Engineer: The target is the protein component of ribonuclease P from Chlorobiaceae. Its site spans several strands, the C-terminal helix and nearby loops, and the binder is an antibody Fv.

Target sequence: MVHSHSLRKQEILRKKLPISLLFKNGKSVKGDFLRIVYASLQLDNACFQPFPSILFAVSKKTVHSAVGRNKIKRMMREAYRHEKSVLKSREVGQHEGSADGMLCIAFLYMGRRKTSPGLEAFREEIRGLLQGMILS

Starting design: VH: QVQLVQSGAEVKKPGSSVKVSCKASGYTFTDYLYSWVRQAPGQGLEWMGRIYPANDLKNYAQKFQGRVTITADKSTSTAYMELSSLRSEDTAVYYCAREGSIWWITTGMFYWGQGTTVTVSS VL: QSVLTQPPSASGTPGQRVTISCSGSSSNNLSDYVNWYQQLPGTAPKLLIYDNNKRPRGVPDRFSGSKSGTSASLAISGLQSEDEADYYCAATESSRQEVVFGGGIKLTVL

The predicted pose of the binder on its target:
């Protein structure tokens, strides 16, 4: 049985060069307490994948405890797992003006709320950010 | 071959509505976003709104909010723009255009329909 | 309301290089990415440059785009008589994700 909310290890963006290019050249959508940075990156040895490469980040300046940062990262991951269906599966194809790239998305916690948001608040914000990315 | 074919010219009276169609062919309709852009005689281009048919996600230019409705029919690969409460100032050529996709994020409009002339006169 | 400003007209002679400008009026709300469209008389617009400096397939490399700060430029080298058209810049207003077009510039080839 396939779990509709699963998030596989290959969906996680870990490599330094793609992460550096994402933050250098990416576009941004800002929410209440989260922001995303995103880009479609052309990488020399990238294999085709039908899903985005995802990064979750919480800075030490925003949340100084490692336990707190890990809790927020898990919350973002869980919320994305539920909301990622907003993103249609990739079809193999050619886009006019460029070849298909690897879609990379970084979710950044900004920590602007007085109290820690619950899962439902994370889900709502991530859904809105993903919709904002689609419309951008 | 990518094509966007629009419905024919329309003559309308003030206060009525017009619905322009834009049929896509040569590719998977639901992979892309679609914009509507108009041009009054002798004037520049004016963006009206867009739709992502895959999940019916849309947004409108503030100027047209409340008067414009953009829809899509996935089964016929057709986008629609309806403008209500027509005025003489709405006389223009109306274009549909295809934007990027979630896998190629750009606001560049790579393919345009031929345009639909809408004339609003009493 | 965010505005992209273009001069109303420009001219050049065949073989010359012409630069067409586009400036943001309230720069903080417009995206960093500018697209350029050519509109020949009686036809739909055609995308010439997207995302500041990229050319779609079929657009000759004599068309080039650049951006510095809030100002964008379209350059046409080796000007030809068929380049006589209206040219529009466009960008996205970030708060409502609306496309904003410049007022357009009529290029005359003498």
């Amino acid at each position: 049985m396939v779990h509709s909310h699963s998030l596989r290890k290959q969906e996680i963006l870990r490599k330094k060069l793609p992460i550096s290019l994402l933050f250098k050249n990416g576009k941004s959508v800002k929410g209440d307490f989260l922001r995303i940075v995103y880009a479609s990156l052309q990488l020399d040895n990238a294999c085709f994948q039908p899903f985005p490469s995802i990064l979750f980040a919480v800075s030490k300046k925003t949340v100084h405890s490692a336990v707190g940062r890990n809790k927020i990262k898990r919350m973002m991951r869980e919320a994305y797992r539920h909301e990622k269906s907003v993103l249609k599966s990739r079809e193999v194809g050619q886009h006019e003006g460029s070849a298909d790239g690897m879609l990379c998305i970084a979710f950044l916690y900004m920590g602007r709320r007085k109290t820690s948001p619950g899962l439902e608040a994370f889900r709502e914000e991530i859904r809105g950010l993903l919709q904002g990315m689609i419309l951008s | 071959q990518v094509q966007l074919v629009q419905s024919g010219a329309e003559v309308k009276k003030p206060g009525s509505s017009v619905k322009v169609s834009c049929k896509a062919s040569g590719y998977t309709f639901t992979d892309y976003l679609y914009s509507w852009v108009r041009q009054a005689p002798g004037q520049g281009l004016e963006w009206m709104g867009r739709i992502y048919p895959a999940n019916d996600l849309k947004n409108y230019a503030q100027k047209f909010q409340g008067r414009v409705t953009i829809t899509a029919d996935k089964s016929t690969s057709t986008a629609y723009m309806e403008l209500s409460s027509l005025r003489s100032e709405d006389t223009a050529v109306y274009y549909c255009a295809r934007e990027g996709s979630i896998w190629w994020i750009t606001t560049g409009m790579f393919y345009w329909g031929q345009g639909t002339t809408v004339t609003v006169s009493s | 309301q965010s505005v992209l400003t273009q001069p109303p007209s420009a001219s050049g002679t065949p073989g010359q290089r012409v630069t067409i400008s586009c400036s943001g009026s309230s720069s903080n709300n417009l995206s960093d990415y500018v697209n350029w469209y050519q509109q020949l008389p009686g036809t739909a617009p055609k995308l010439l440059i997207y995302d500041n400096n990229k050319r779609p397939r079929g657009v000759p490399d004599r068309f080039s785009g650049s951006k510095s700060g809030t100002s964008a430029s379209l350059a046409i080298s080796g000007l030809q008589s068929e380049d006589e058209a209206d040219y529009y810049c466009a960008a996205t207003e970030s708060s409502r994700q609306e496309v904003v077009f410049g007022g357009g510039i009529k290029l005359t080839v003498l």

Analyst: Every structure and effect here is computed, and none is confirmed by experiment. HC and LC mark the binder's heavy and light chains, each numbered sequentially. Each step is compared with the baseline, the best design up to that point.

Engineer: We begin with HC T30W and HC L57T. The threonine in CDR-H1 hydrogen-bonds to target K88, and the leucine in CDR-H2 lies against target Q131, I134 and L135. What happens?

Analyst: The predicted effect is strongly negative, so the baseline stays. The variant has no reliable placement on the target. Threonine may cover the hydrophobic side of the helix poorly, or tryptophan may be too bulky, but the two cannot be separated.

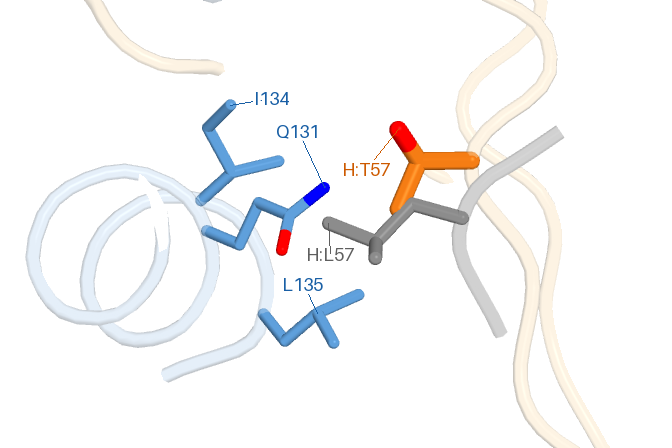
HC L57T beside target Q131, I134 and L135, with the old side chain gray, the new one orange and target residues blue. Only one of the repeated predictions is pictured each time, with dashes for its possible hydrogen bonds; the description keeps to bonds found in a majority of the models.

Engineer: What about LC Y50L? This framework tyrosine rests on target G97 and hydrogen-bonds to its backbone.

Analyst: It ranks far lower and is dropped, with its position on the target uncertain. Leucine has neither the hydroxyl nor the flat ring, which may be how tyrosine holds this loop.

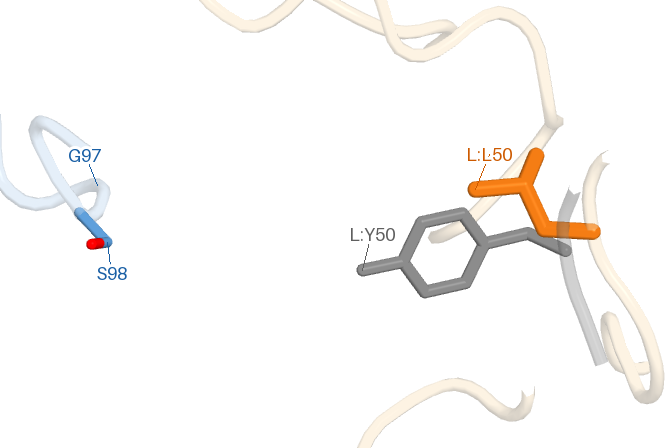
LC Y50L with target G97 and S98.

Engineer: HC R50S comes with LC Y33P. The CDR-H2 arginine touches target L135 and hydrogen-bonds to its backbone. The CDR-L1 tyrosine bonds to the backbone of target N25 and leans on target K27.

Analyst: That pair is predicted to bind far worse and is not kept. No trustworthy complex emerges. Both hydrogen bonds are probably lost, and proline could distort its loop, though either change might be responsible.

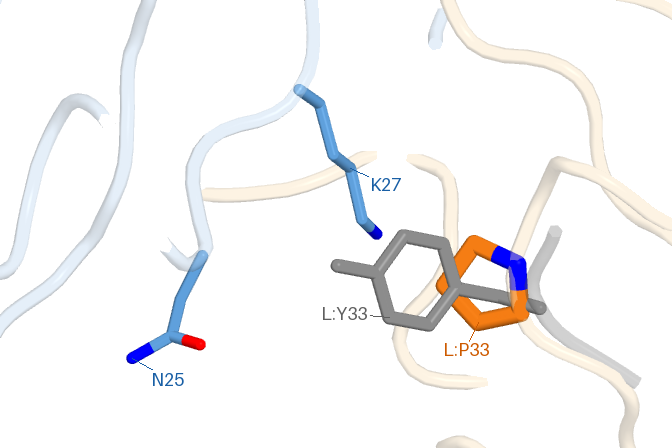
LC Y33P laid onto the baseline pose, near target N25 and K27.

Engineer: How does HC S101L fare? This CDR-H3 serine only grazes target H95.

Analyst: The modelled interaction gets much weaker, so serine stays. The new contacts are uncertain, and the faint old one does not explain the drop. Perhaps the loop needs a small or polar residue here to hold its shape.

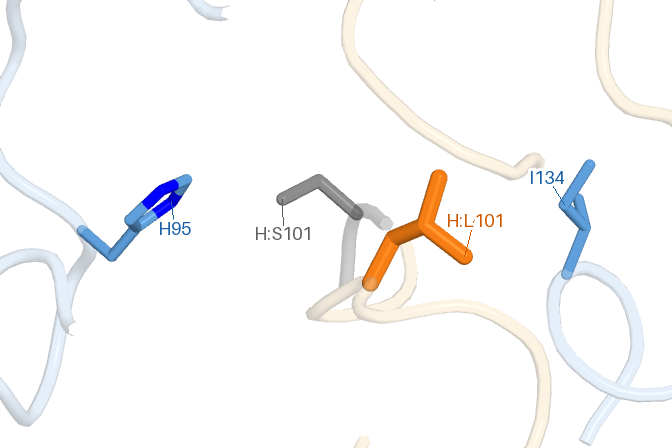
HC S101L laid onto the baseline pose, near target H95 and I134.

Engineer: And LC D51S, where a CDR-L2 aspartate makes marginal contact with target K27?

Analyst: It ranks far below the baseline and is set aside. There is no dependable arrangement to inspect. Opposite charges attract even without close contact, so removing an acid near that lysine is a plausible cause.

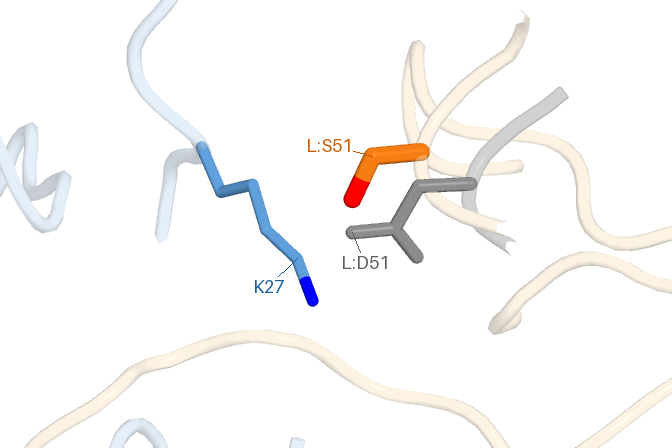
LC D51S with target K27.

Engineer: This step combines HC I102T and HC T106V in CDR-H3. The isoleucine sits among target L87, K88 and I134, while the threonine brushes target K27 and S136.

Analyst: The predicted effect is large and negative, and neither change carries forward. The binder cannot be placed with confidence. A hydroxyl among hydrophobic neighbours could be costly, but so could removing the one at HC 106.

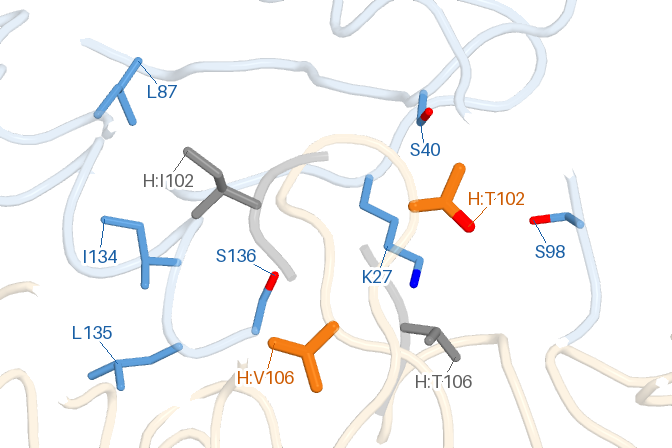
HC I102T and HC T106V laid onto the baseline pose, with target K27, S40, L87, S98, I134, L135 and S136.

Engineer: Next are HC W104G and LC Q97Y. The CDR-H3 tryptophan lies along target H95, E96 and G97, and the CDR-L3 glutamine hydrogen-bonds to the backbone of target G132.

Analyst: The design is predicted to bind far better, and both changes enter the baseline. Glycine just skims target S40, while tyrosine trades the hydrogen bond for packing against target G132 and L135. HC I105 gains packing with target K27 and S40, and HC I102 loses target L87 and K88. Removing the bulky ring may let CDR-H3 settle against the strands, and tyrosine may cover the helix better. This step cannot divide the credit.

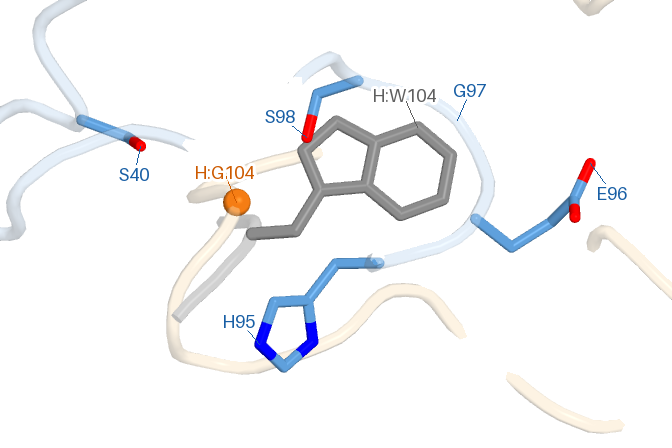
HC W104G with target S40, H95, E96, G97 and S98.

Engineer: What does LC R57Q do? That CDR-L2 arginine has no consistent contact with the target.

Analyst: The ranking is essentially unchanged, so the baseline keeps arginine. Glutamine makes no lasting contact either, which suggests this charge contributes little to the interface.

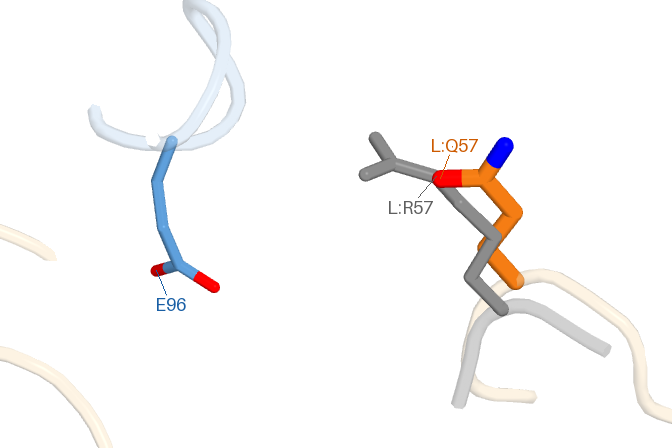
LC R57Q with target E96.

Engineer: Now HC I105V in CDR-H3. The isoleucine's backbone hydrogen-bonds to target K27, and the residue nestles against target K27, Y38, A39, S40 and L103.

Analyst: The modelled interaction gets stronger, making this the new baseline. Valine keeps the backbone bond and all those neighbours except target L103, while HC W103 loses touch with target P50. Those losses do not explain a gain. Valine is still branched and hydrophobic but one carbon smaller, so it may fit the strand surface with less strain.

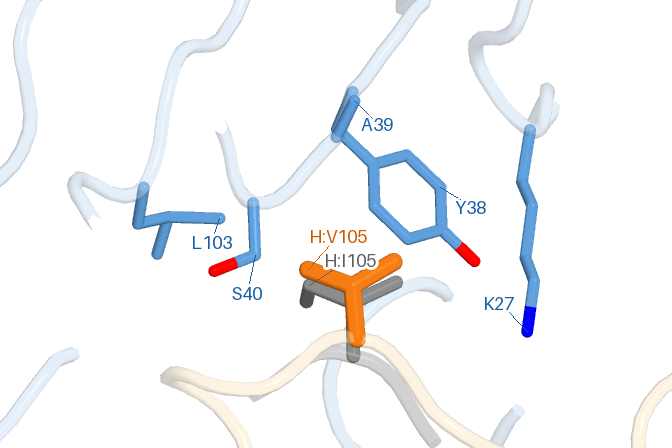
HC I105V with target K27, Y38, A39, S40 and L103.

Engineer: What about LC Y97M, replacing the tyrosine that covers target G132 and L135?

Analyst: The predicted effect is negative, and tyrosine stays. Methionine reaches the same residues, so the difference may lie in shape. A rigid, flat ring can lie over the space a helical glycine leaves open, while a flexible chain gives up more freedom to do so.

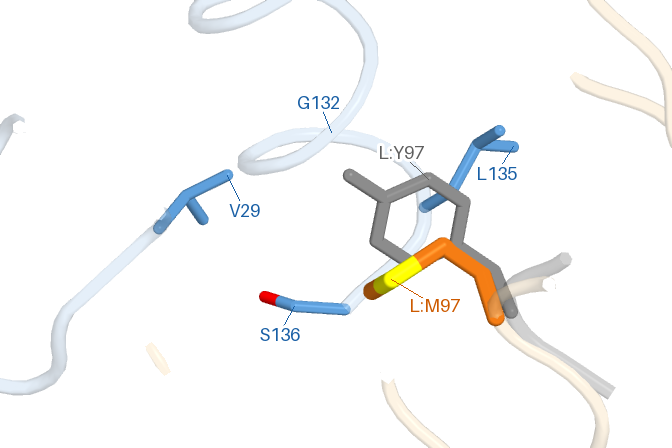
LC Y97M with target V29, G132, L135 and S136.

Engineer: And HC T30D? In the current baseline, that threonine rests against target K88.

Analyst: It ranks about the same and is not adopted. Despite the nearby lysine, aspartate forms no steady salt bridge or other contact. HC S101 also loses a hydrogen bond to target D100, and HC W103 loses contact with that residue. The threonine's contact appears dispensable.

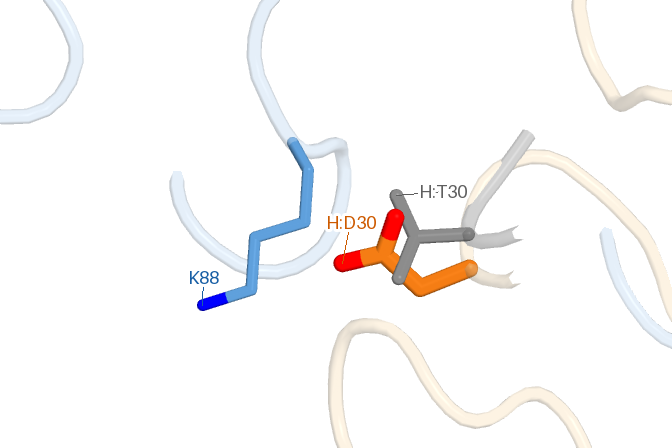
HC T30D with target K88.

Engineer: HC N55M is paired with HC V105W. The CDR-H2 asparagine hydrogen-bonds to the backbone of target V86. The valine has its backbone bond to target K27 and touches target K27, Y38, A39 and S40.

Analyst: This variant is predicted to bind much worse, so the baseline holds. Methionine touches target V86 without the hydrogen bond. Tryptophan keeps the backbone bond but swaps packing with target K27 for L103. Elsewhere, HC S101 and HC W103 lose target D100, HC W103 gains target S89, and HC F110 gains target G97. The large ring may displace CDR-H3, although losing the asparagine's bond could matter as much.

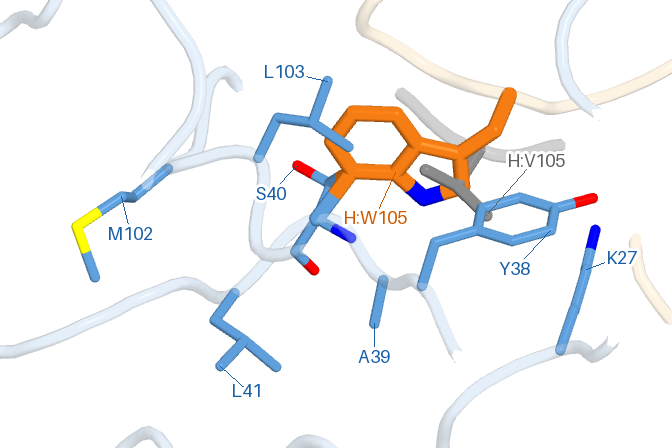
HC V105W with target K27, Y38, A39, S40, L41, M102 and L103.

Engineer: How does HC R50Q do? The arginine still lies against target L135 and hydrogen-bonds to its backbone.

Analyst: The modelled interaction gets weaker, so arginine remains. Glutamine keeps the packing without the bond, and HC W103 loses target D100. The shorter side chain probably cannot reach the backbone. Arginine's positive charge may also suit the exposed carbonyls at the end of a helix.

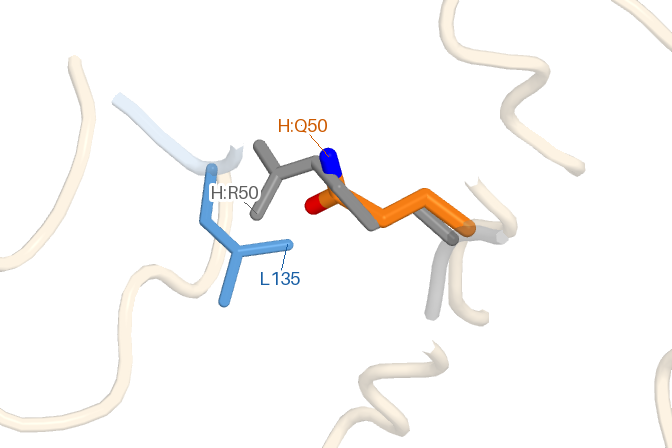
HC R50Q with target L135.

Engineer: Then HC W103D. This CDR-H3 tryptophan bonds through its backbone to target S40 and is surrounded by target F51, P52, R90, D100 and L103.

Analyst: It ranks far lower and is discarded. No convincing placement results. Aspartate is small and costly to bury, so it probably cannot replace a broad aromatic ring in a partly hydrophobic pocket, especially beside the acidic target D100.

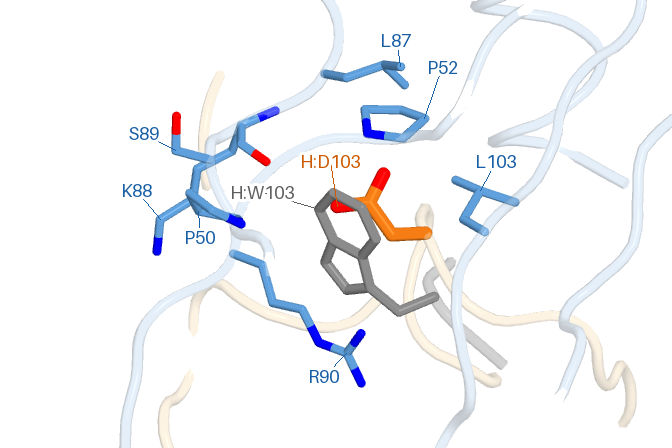
HC W103D laid onto the baseline pose, with target P50, P52, L87, K88, S89, R90 and L103.

Engineer: What about HC Y52R? That CDR-H2 tyrosine presses against target I134.

Analyst: The predicted effect is strongly negative, and tyrosine is retained. Arginine still touches target I134 and adds a hydrogen bond to the backbone of target V86. However, HC L33 and HC N59 lose target L135, and HC W103 loses target D100. The new bond apparently does not make up for disturbed packing around the hydrophobic patch.

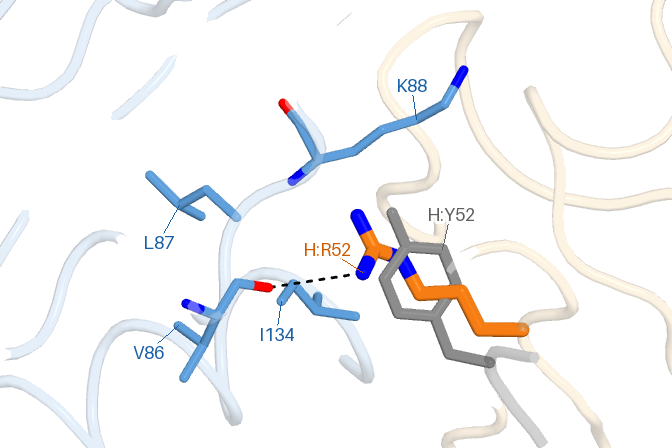
HC Y52R with target V86, L87, K88 and I134.

Engineer: Which design ranks highest overall?

Analyst: The one carrying HC W104G, HC I105V and LC Q97Y. It is predicted to bind far better than the start, with moderate confidence in its modelled interface.

Its sequence is: VH: QVQLVQSGAEVKKPGSSVKVSCKASGYTFTDYLYSWVRQAPGQGLEWMGRIYPANDLKNYAQKFQGRVTITADKSTSTAYMELSSLRSEDTAVYYCAREGSIWGVTTGMFYWGQGTTVTVSS VL: QSVLTQPPSASGTPGQRVTISCSGSSSNNLSDYVNWYQQLPGTAPKLLIYDNNKRPRGVPDRFSGSKSGTSASLAISGLQSEDEADYYCAATESSRYEVVFGGGIKLTVL

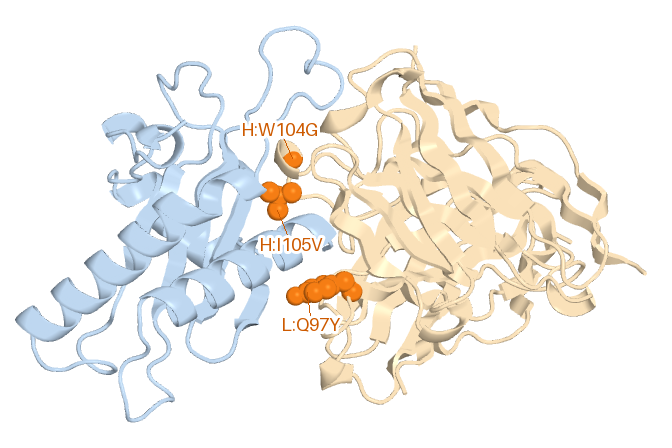
The whole final complex, with the target pale blue, the binder pale orange and side chains that differ from the start as orange spheres.

Engineer: So what does this target want from a binder?

Analyst: The predictions favor a CDR-H3 whose backbone hydrogen-bonds to target S40 and K27, with a large aromatic at HC 103 and a compact hydrophobic residue at HC 105. Around target G132, I134 and L135, they favor tyrosines at HC 52 and LC 97, plus arginine at HC 50 to reach the backbone. Glycine at HC 104 belongs to the best design, though its benefit is never isolated.

In the starting design, they also prefer serine at HC 101, tyrosine at LC 50 and aspartate at LC 51, which forms a salt bridge with target K27 in the final model. HC 30 tolerates aspartate, and LC 57 tolerates glutamine.

They argue against charged replacements for the aromatics at HC 52 and HC 103, and against extra bulk at HC 101 or, less certainly, HC 105. On this modelled surface, a side chain that fits seems to matter more than one that adds a contact.